Biochemist: The target is a kinase inhibitor protein from Pseudomonadota, possibly a single domain of it: MFKLWSNSYKEGDTMPKAQCFNGMGQDGDNLSPSLFWENAPKGTKSFVITMFDPDAPTGSGWWHWVVVNIPATVTHLEEGASSKKMPEDSIQIRNDFSFYEYGGAAPPPGVKHRYIITIHAMDVEKLDITKDVSPAFVGFNTHFHSLGSAQLTCFVETEK

The starting design is a 73-residue minibinder: SDLPPSEVARLYLNWVREFVAMFRRGVAAARRAGDPIAERANREKLEMFQRIEAKAEARYAREVREDRRRRGQ

Structure prediction before any mutation:
């Protein structure tokens, strides 16, 4: 079974401070989590990784991190890879904070939010897109090219 | 802890205002860098959050009036 995990946190954990946003009332470090995966579907030629908060009060959630064109030979990302070194040929798409890196959790006070990391195994080596396309457009491309996916979810609830 | 509705509205408004400030700074930074793609991206978010801010202000004002009415007896 296609599997995704992290050494930064486990499924269902509270997001560690290190992964929380470094602003908007959060005292985080904005470090992307370590990610490891295995057993990708046969025929996988690249990966897409996203982090999405469906609970954000925007009508369309909040896309915290969108990475495309990760080569099929890549099996992991180290903690902080977003700001240090991403795989060759991969592209970090402009997120809903309007920058091109991982953006950690900064939910409004008093409401528990899900932060869902998804890895998609893609049947193409590269999506022909620029870093400035919308996360929704990436989602459209993933829908038509995904051979399978795996998820890892953590939560944040900011006390007021 | 269960805050009064006016306090919940105030905290939410403050949170929205932090995003407005962030995107306003993003517009300014993009202009200084001569980066029109980044400028447009930040301006779109700024305008969206300014609309959210207006709704949050109206909600807060309403909740303050309701609290005063409950306390004014």

Where do they meet?

Structural biologist: The binder's two helices lie against target loops carrying Phe21, Met24, Arg94, Asp96, Phe97 and Pro107 to Pro109, and against the target's Trp62, on a strand. All structures and binding effects here are model predictions, not experimental findings.

Biochemist: Take E18D, A41V and K45M. The binder's Glu18 touches target Met24, Ala41 touches Arg94, and Lys45 binds Asp96 through a salt bridge and a backbone hydrogen bond. Is predicted binding better or worse?

Structural biologist: Far worse, with no reliable pose. Methionine cannot make lysine's polar bonds, a plausible cause, though the mutations are not separated.

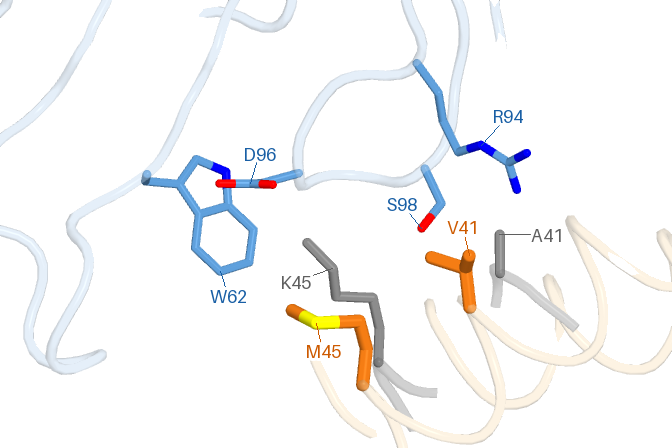
K45M and A41V near target Trp62, Arg94 and Asp96, with old side chains gray, new ones orange and target residues blue. Dashes in these pictures mark polar contacts in a single prediction; the text counts only contacts that most of the models share.

Biochemist: Next, F19I and M22R. Phe19 rests on the target's Met24, Trp62 and Phe97, and Met22 on Phe21, Met24 and Phe97. Does the model make this binder stickier?

Structural biologist: No, much less sticky, and its placement is uncertain. Losing a ring and pushing a charge into a nonpolar patch could both hurt.

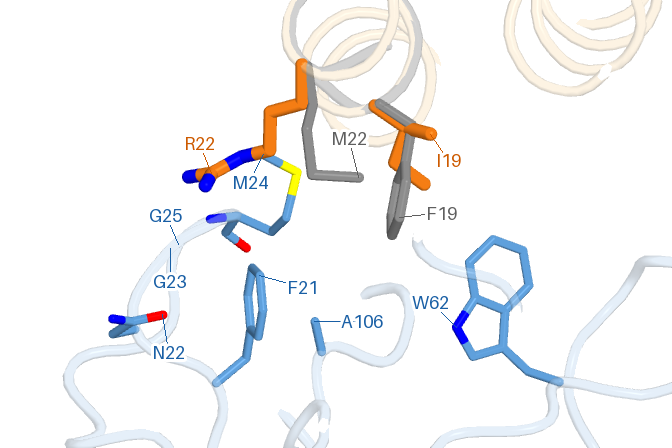
F19I and M22R, overlaid on the earlier pose, near target Phe21, Met24 and Trp62.

Biochemist: V8D and A38V change residues with no steady target contact. Suppose I claim better predicted binding.

Structural biologist: I agree, and this becomes the running best. Asp8 forms a salt bridge with target Lys160 and Val38 packs against Tyr100, while the binder's Tyr12 leaves target Pro108. Either new contact could explain the gain.

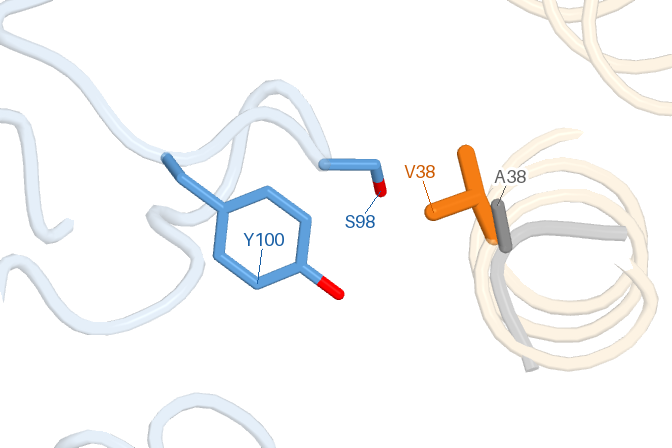
A38V beside target Ser98 and Tyr100.

Biochemist: Now I37K and K45Y. Ile37 touches target Asp132, and Lys45 holds Asp96. Is this binder expected to be less effective?

Structural biologist: Yes, far less, with no trustworthy pose. Tyrosine lacks the positive charge that suits Asp96, though Lys37 may share the blame.

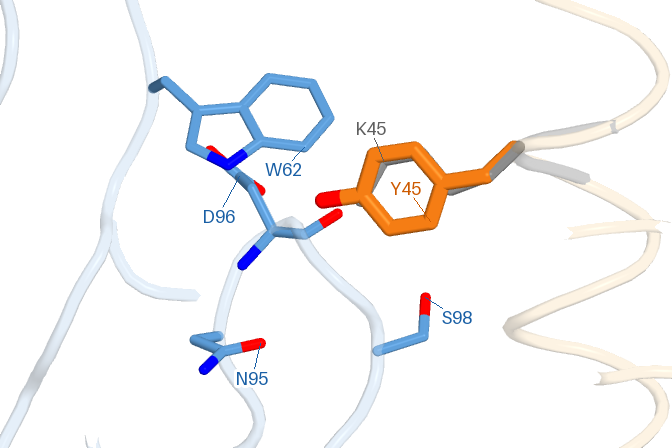
K45Y, overlaid on the earlier pose, near target Trp62 and Asp96.

Biochemist: Consider L11Y, Y12A and I37Y. Leu11 touches target Lys160, Tyr12 grazes Pro57, and Ile37 meets Asp132. Do they compromise predicted binding?

Structural biologist: Yes, severely, and the model cannot place the binder confidently. The new rings may crowd their neighbours, but that is a guess.

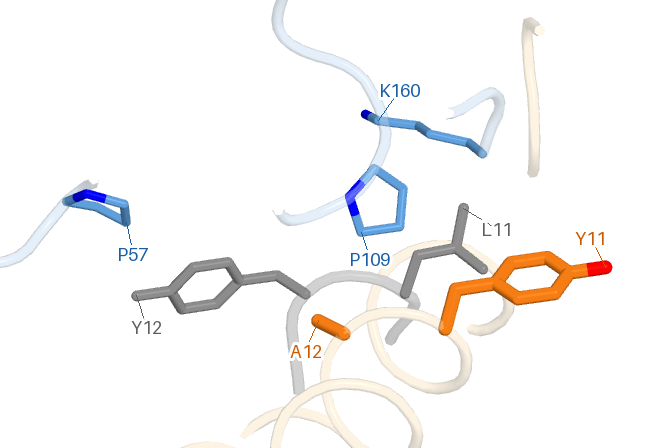
L11Y and Y12A near target Pro57, Pro109 and Lys160.

Biochemist: What about F19L with I37K? Phe19 spans the target's Met24, Trp62 and Phe97, and Ile37 lies against Asp132. Better or worse in the model?

Structural biologist: Worse. Lys37 forms a salt bridge with Asp132, but Leu19 misses Phe97. The binder's Trp15 loses its Pro107 hydrogen bond and Pro109 contact, and Asp8 loses Lys160, although Tyr12 gains Pro57 and Trp15 gains Met24. Perhaps the smaller leucine lets the first helix shift.

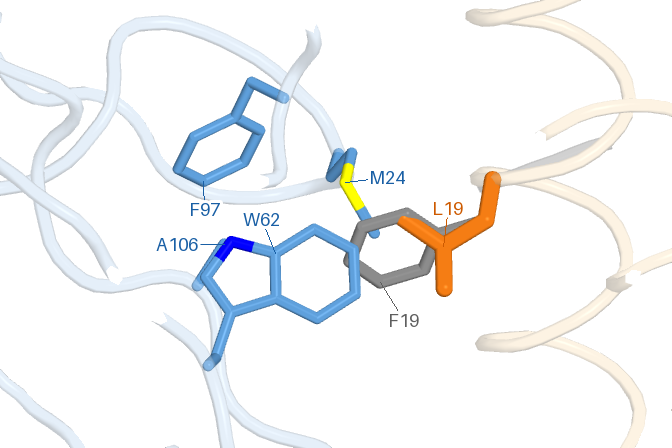
F19L near target Met24, Trp62 and Phe97.

Biochemist: Then F19A, M22F and K45L. Phe19 sits on that nonpolar patch, Met22 touches target Phe21 and Phe97, and Lys45 pairs with Asp96. Is it predicted to be stickier?

Structural biologist: No, far less sticky, with no dependable pose. Removing both the Phe19 ring and the Lys45 charge could mask whatever Phe22 does.

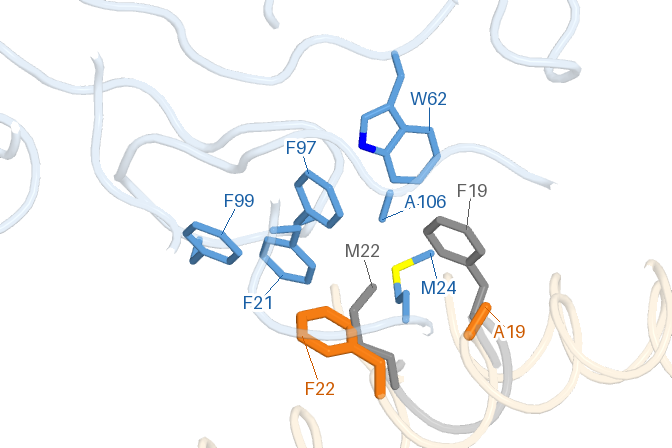
M22F and F19A near target Phe21, Met24, Trp62 and Phe97.

Biochemist: In F19A, F23M and I37L, both original phenylalanines touch target Trp62 and Phe97, and Ile37 touches Asp132. Would you agree with a claim of better computed binding?

Structural biologist: No, it is far worse, and no clear pose emerges. Stripping out both rings probably leaves the target's aromatics poorly covered.

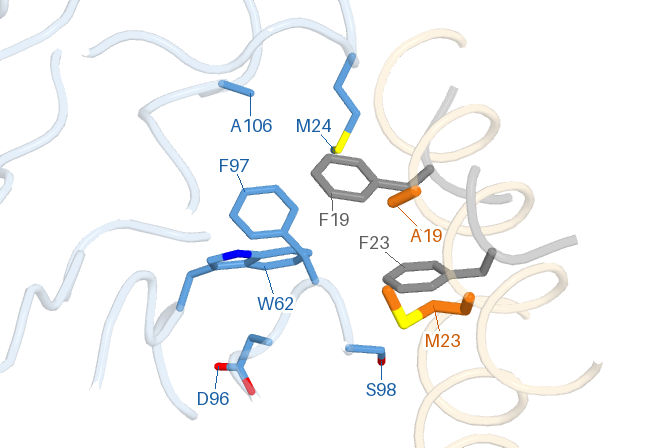
F23M and F19A near target Met24, Trp62 and Phe97.

Biochemist: Now M22F, V38A and E66R. Met22 contacts target Phe21 and Phe97, Val38 contacts Tyr100, and Glu66 has no steady partner. Does the model find this less effective?

Structural biologist: No, more effective, and all three carry forward. Phe22 reaches the target's Phe21, Met24, Phe97 and Phe99. Ala38 only brushes Arg94, and Arg66 makes no lasting contact. Fuller aromatic packing is the likeliest reason, though it is not isolated.

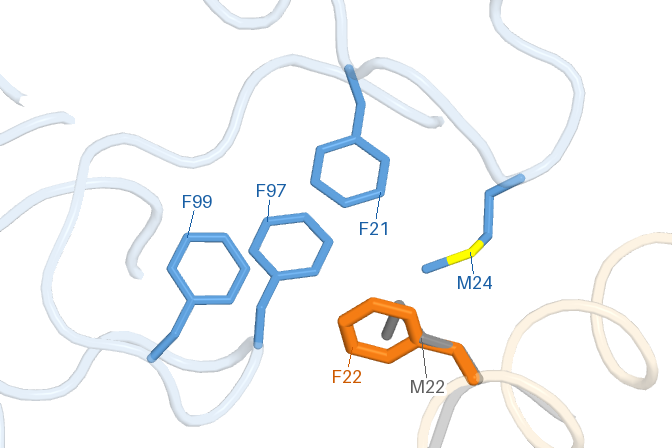
M22F among target Phe21, Met24, Phe97 and Phe99.

Biochemist: E53Q and D67E alter second-helix residues with no stable target contact. Is predicted binding compromised?

Structural biologist: No, it roughly matches the running best, which stays. Neither new residue engages the target, which probably explains the indifference.

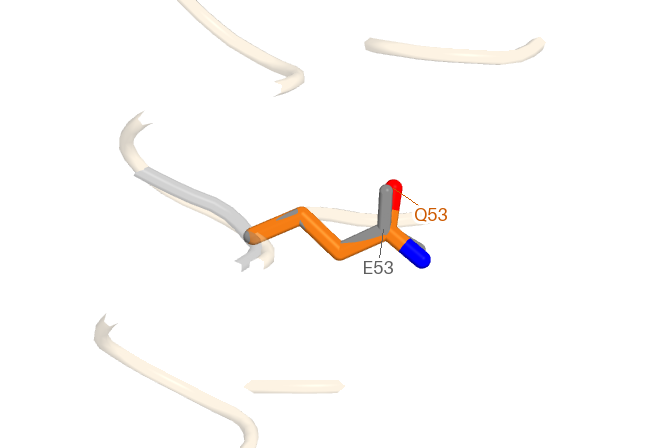
E53Q, with no target residue close enough to draw.

Biochemist: Take F19R, F22R and K45A. The phenylalanines cover the target's patch around Met24 and Phe97, while Lys45 touches Trp62 and bonds to Asp96. Is the prediction better or worse?

Structural biologist: Far worse, without a credible pose. Arginines are probably costly to bury there, and alanine cannot pair with Asp96.

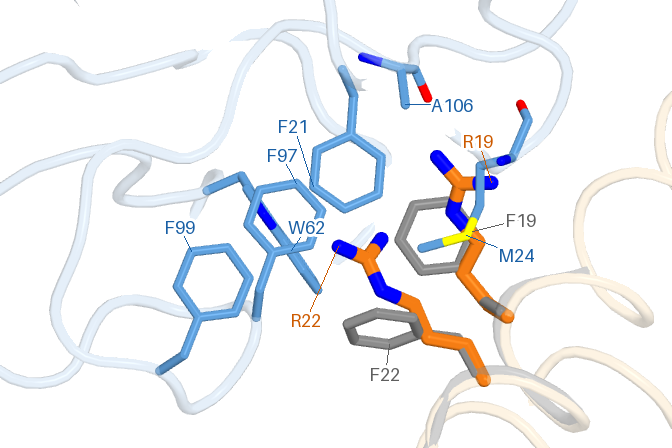
F22R and F19R, overlaid on the earlier pose, near target Phe21, Met24, Trp62 and Phe97.

Biochemist: Next, L11F and F23W. Leu11 lies on target Lys160, and Phe23 on Trp62 and Phe97. Stickier in the model?

Structural biologist: No, much less sticky. Both new residues keep the same partners, so the contacts don't explain it. The extra bulk may fit poorly.

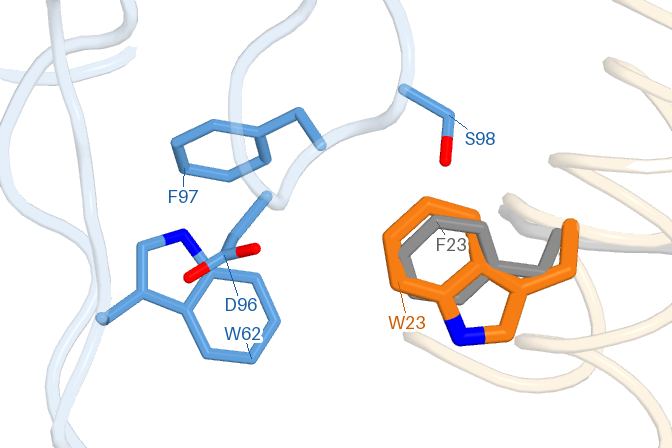
F23W beside target Trp62 and Phe97.

Biochemist: With F22M and I37K, we replace the ring touching target Phe21, Met24, Phe97 and Phe99, and the isoleucine on Asp132. Say I claim a better predicted binder.

Structural biologist: I disagree; it is far worse. Met22 loses Phe99, although Lys37 pairs with Asp132 and the binder's Glu18 hydrogen-bonds to the backbone of target Gly25. That fits a preference for the ring, but every variant with Lys37 also fares worse, so either mutation may be responsible.

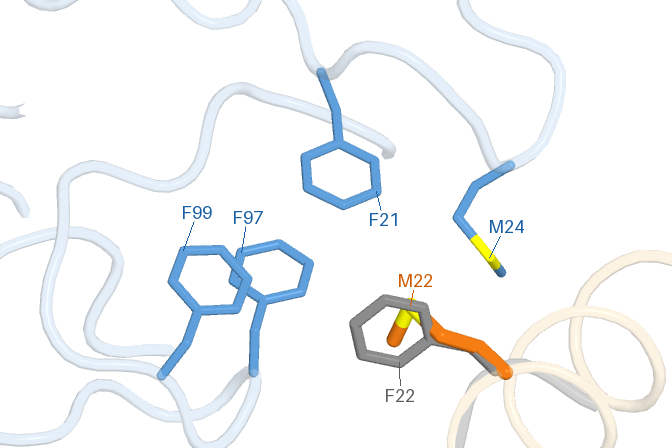
F22M among target Phe21, Met24, Phe97 and Phe99.

Biochemist: How about E18S and A38D? Glu18 rests on target Met24, and Ala38 skims Arg94. Is the binder predicted to be less effective?

Structural biologist: No, more effective, making it the running best. Ser18 keeps Met24, and Asp38 forms a salt bridge with Arg94. That charge pairing plausibly helps, as may removing a charge beside the nonpolar Met24.

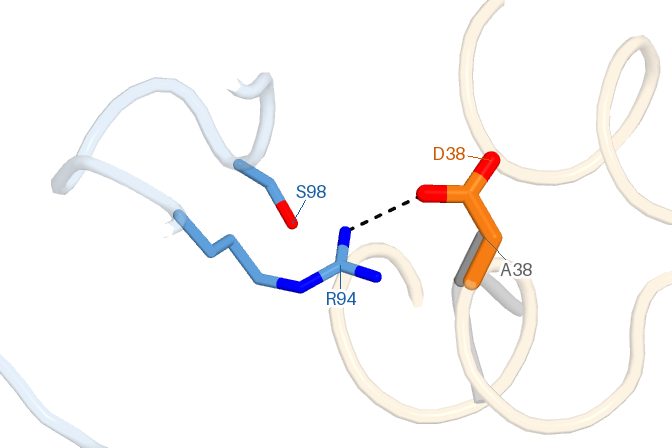
A38D near target Arg94 and Ser98.

Biochemist: Now W15Y and F22N. Trp15 packs against target Pro57 and Pro107 to Pro109, and hydrogen-bonds to the backbone of Ala106 and Pro107. Phe22 fills the patch by target Phe21 and Phe99. Is modelled binding compromised?

Structural biologist: Yes, badly, and the pose is unreliable. Tyrosine probably cannot reproduce the indole's broad face and hydrogen bonding, and asparagine is small and polar for that patch.

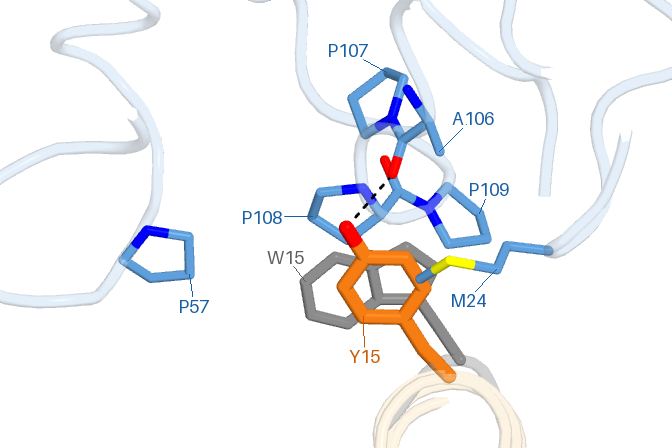
W15Y near target Pro57 and Ala106 to Pro109.

Biochemist: Consider L3F, L11E and F23I. Both leucines touch target Lys160, and Phe23 touches Trp62 and Phe97. Better or worse predicted binding?

Structural biologist: Far worse, with no convincing pose. Glutamate might seem to suit Lys160, but losing the packing of Leu11 or the Phe23 ring could outweigh that.

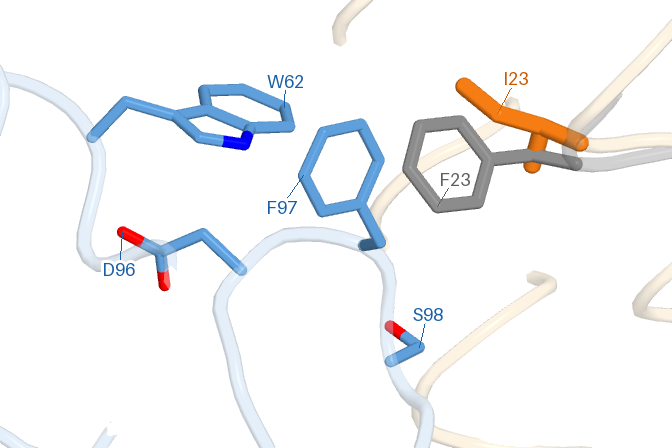
F23I near target Trp62 and Phe97.

Biochemist: Which design is best overall?

Structural biologist: The one carrying V8D, E18S, M22F, A38D and E66R. It has a confidently modelled interface and far better predicted binding than the start: SDLPPSEDARLYLNWVRSFVAFFRRGVAAARRAGDPIDERANREKLEMFQRIEAKAEARYAREVRRDRRRRGQ

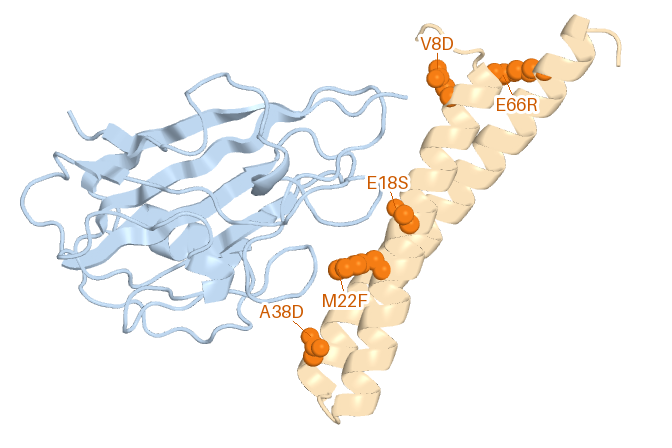
The final complex, target pale blue and binder pale orange, with side chains that differ from the start as orange spheres.

Biochemist: So what does this target want?

Structural biologist: The predictions favor an aromatic core: binder Phe19, Phe22 and Phe23 over the target's patch around Met24, Trp62 and Phe97, with Trp15 against the proline-rich loop. Phe49 also touches target Trp62, but no step tests it. Around that core they favor complementary charges, with binder Lys45 on Asp96, Asp38 on Arg94 and Asp8 on Lys160, plus aliphatic residues at binder positions 3, 11 and 37.

They disfavor shrinking or charging the core, removing the Lys45 charge, and putting bulkier rings at 11 or 23. A new salt bridge is no guarantee of improvement, as Lys37 shows. Since every step combines mutations, each single-position preference remains an inference.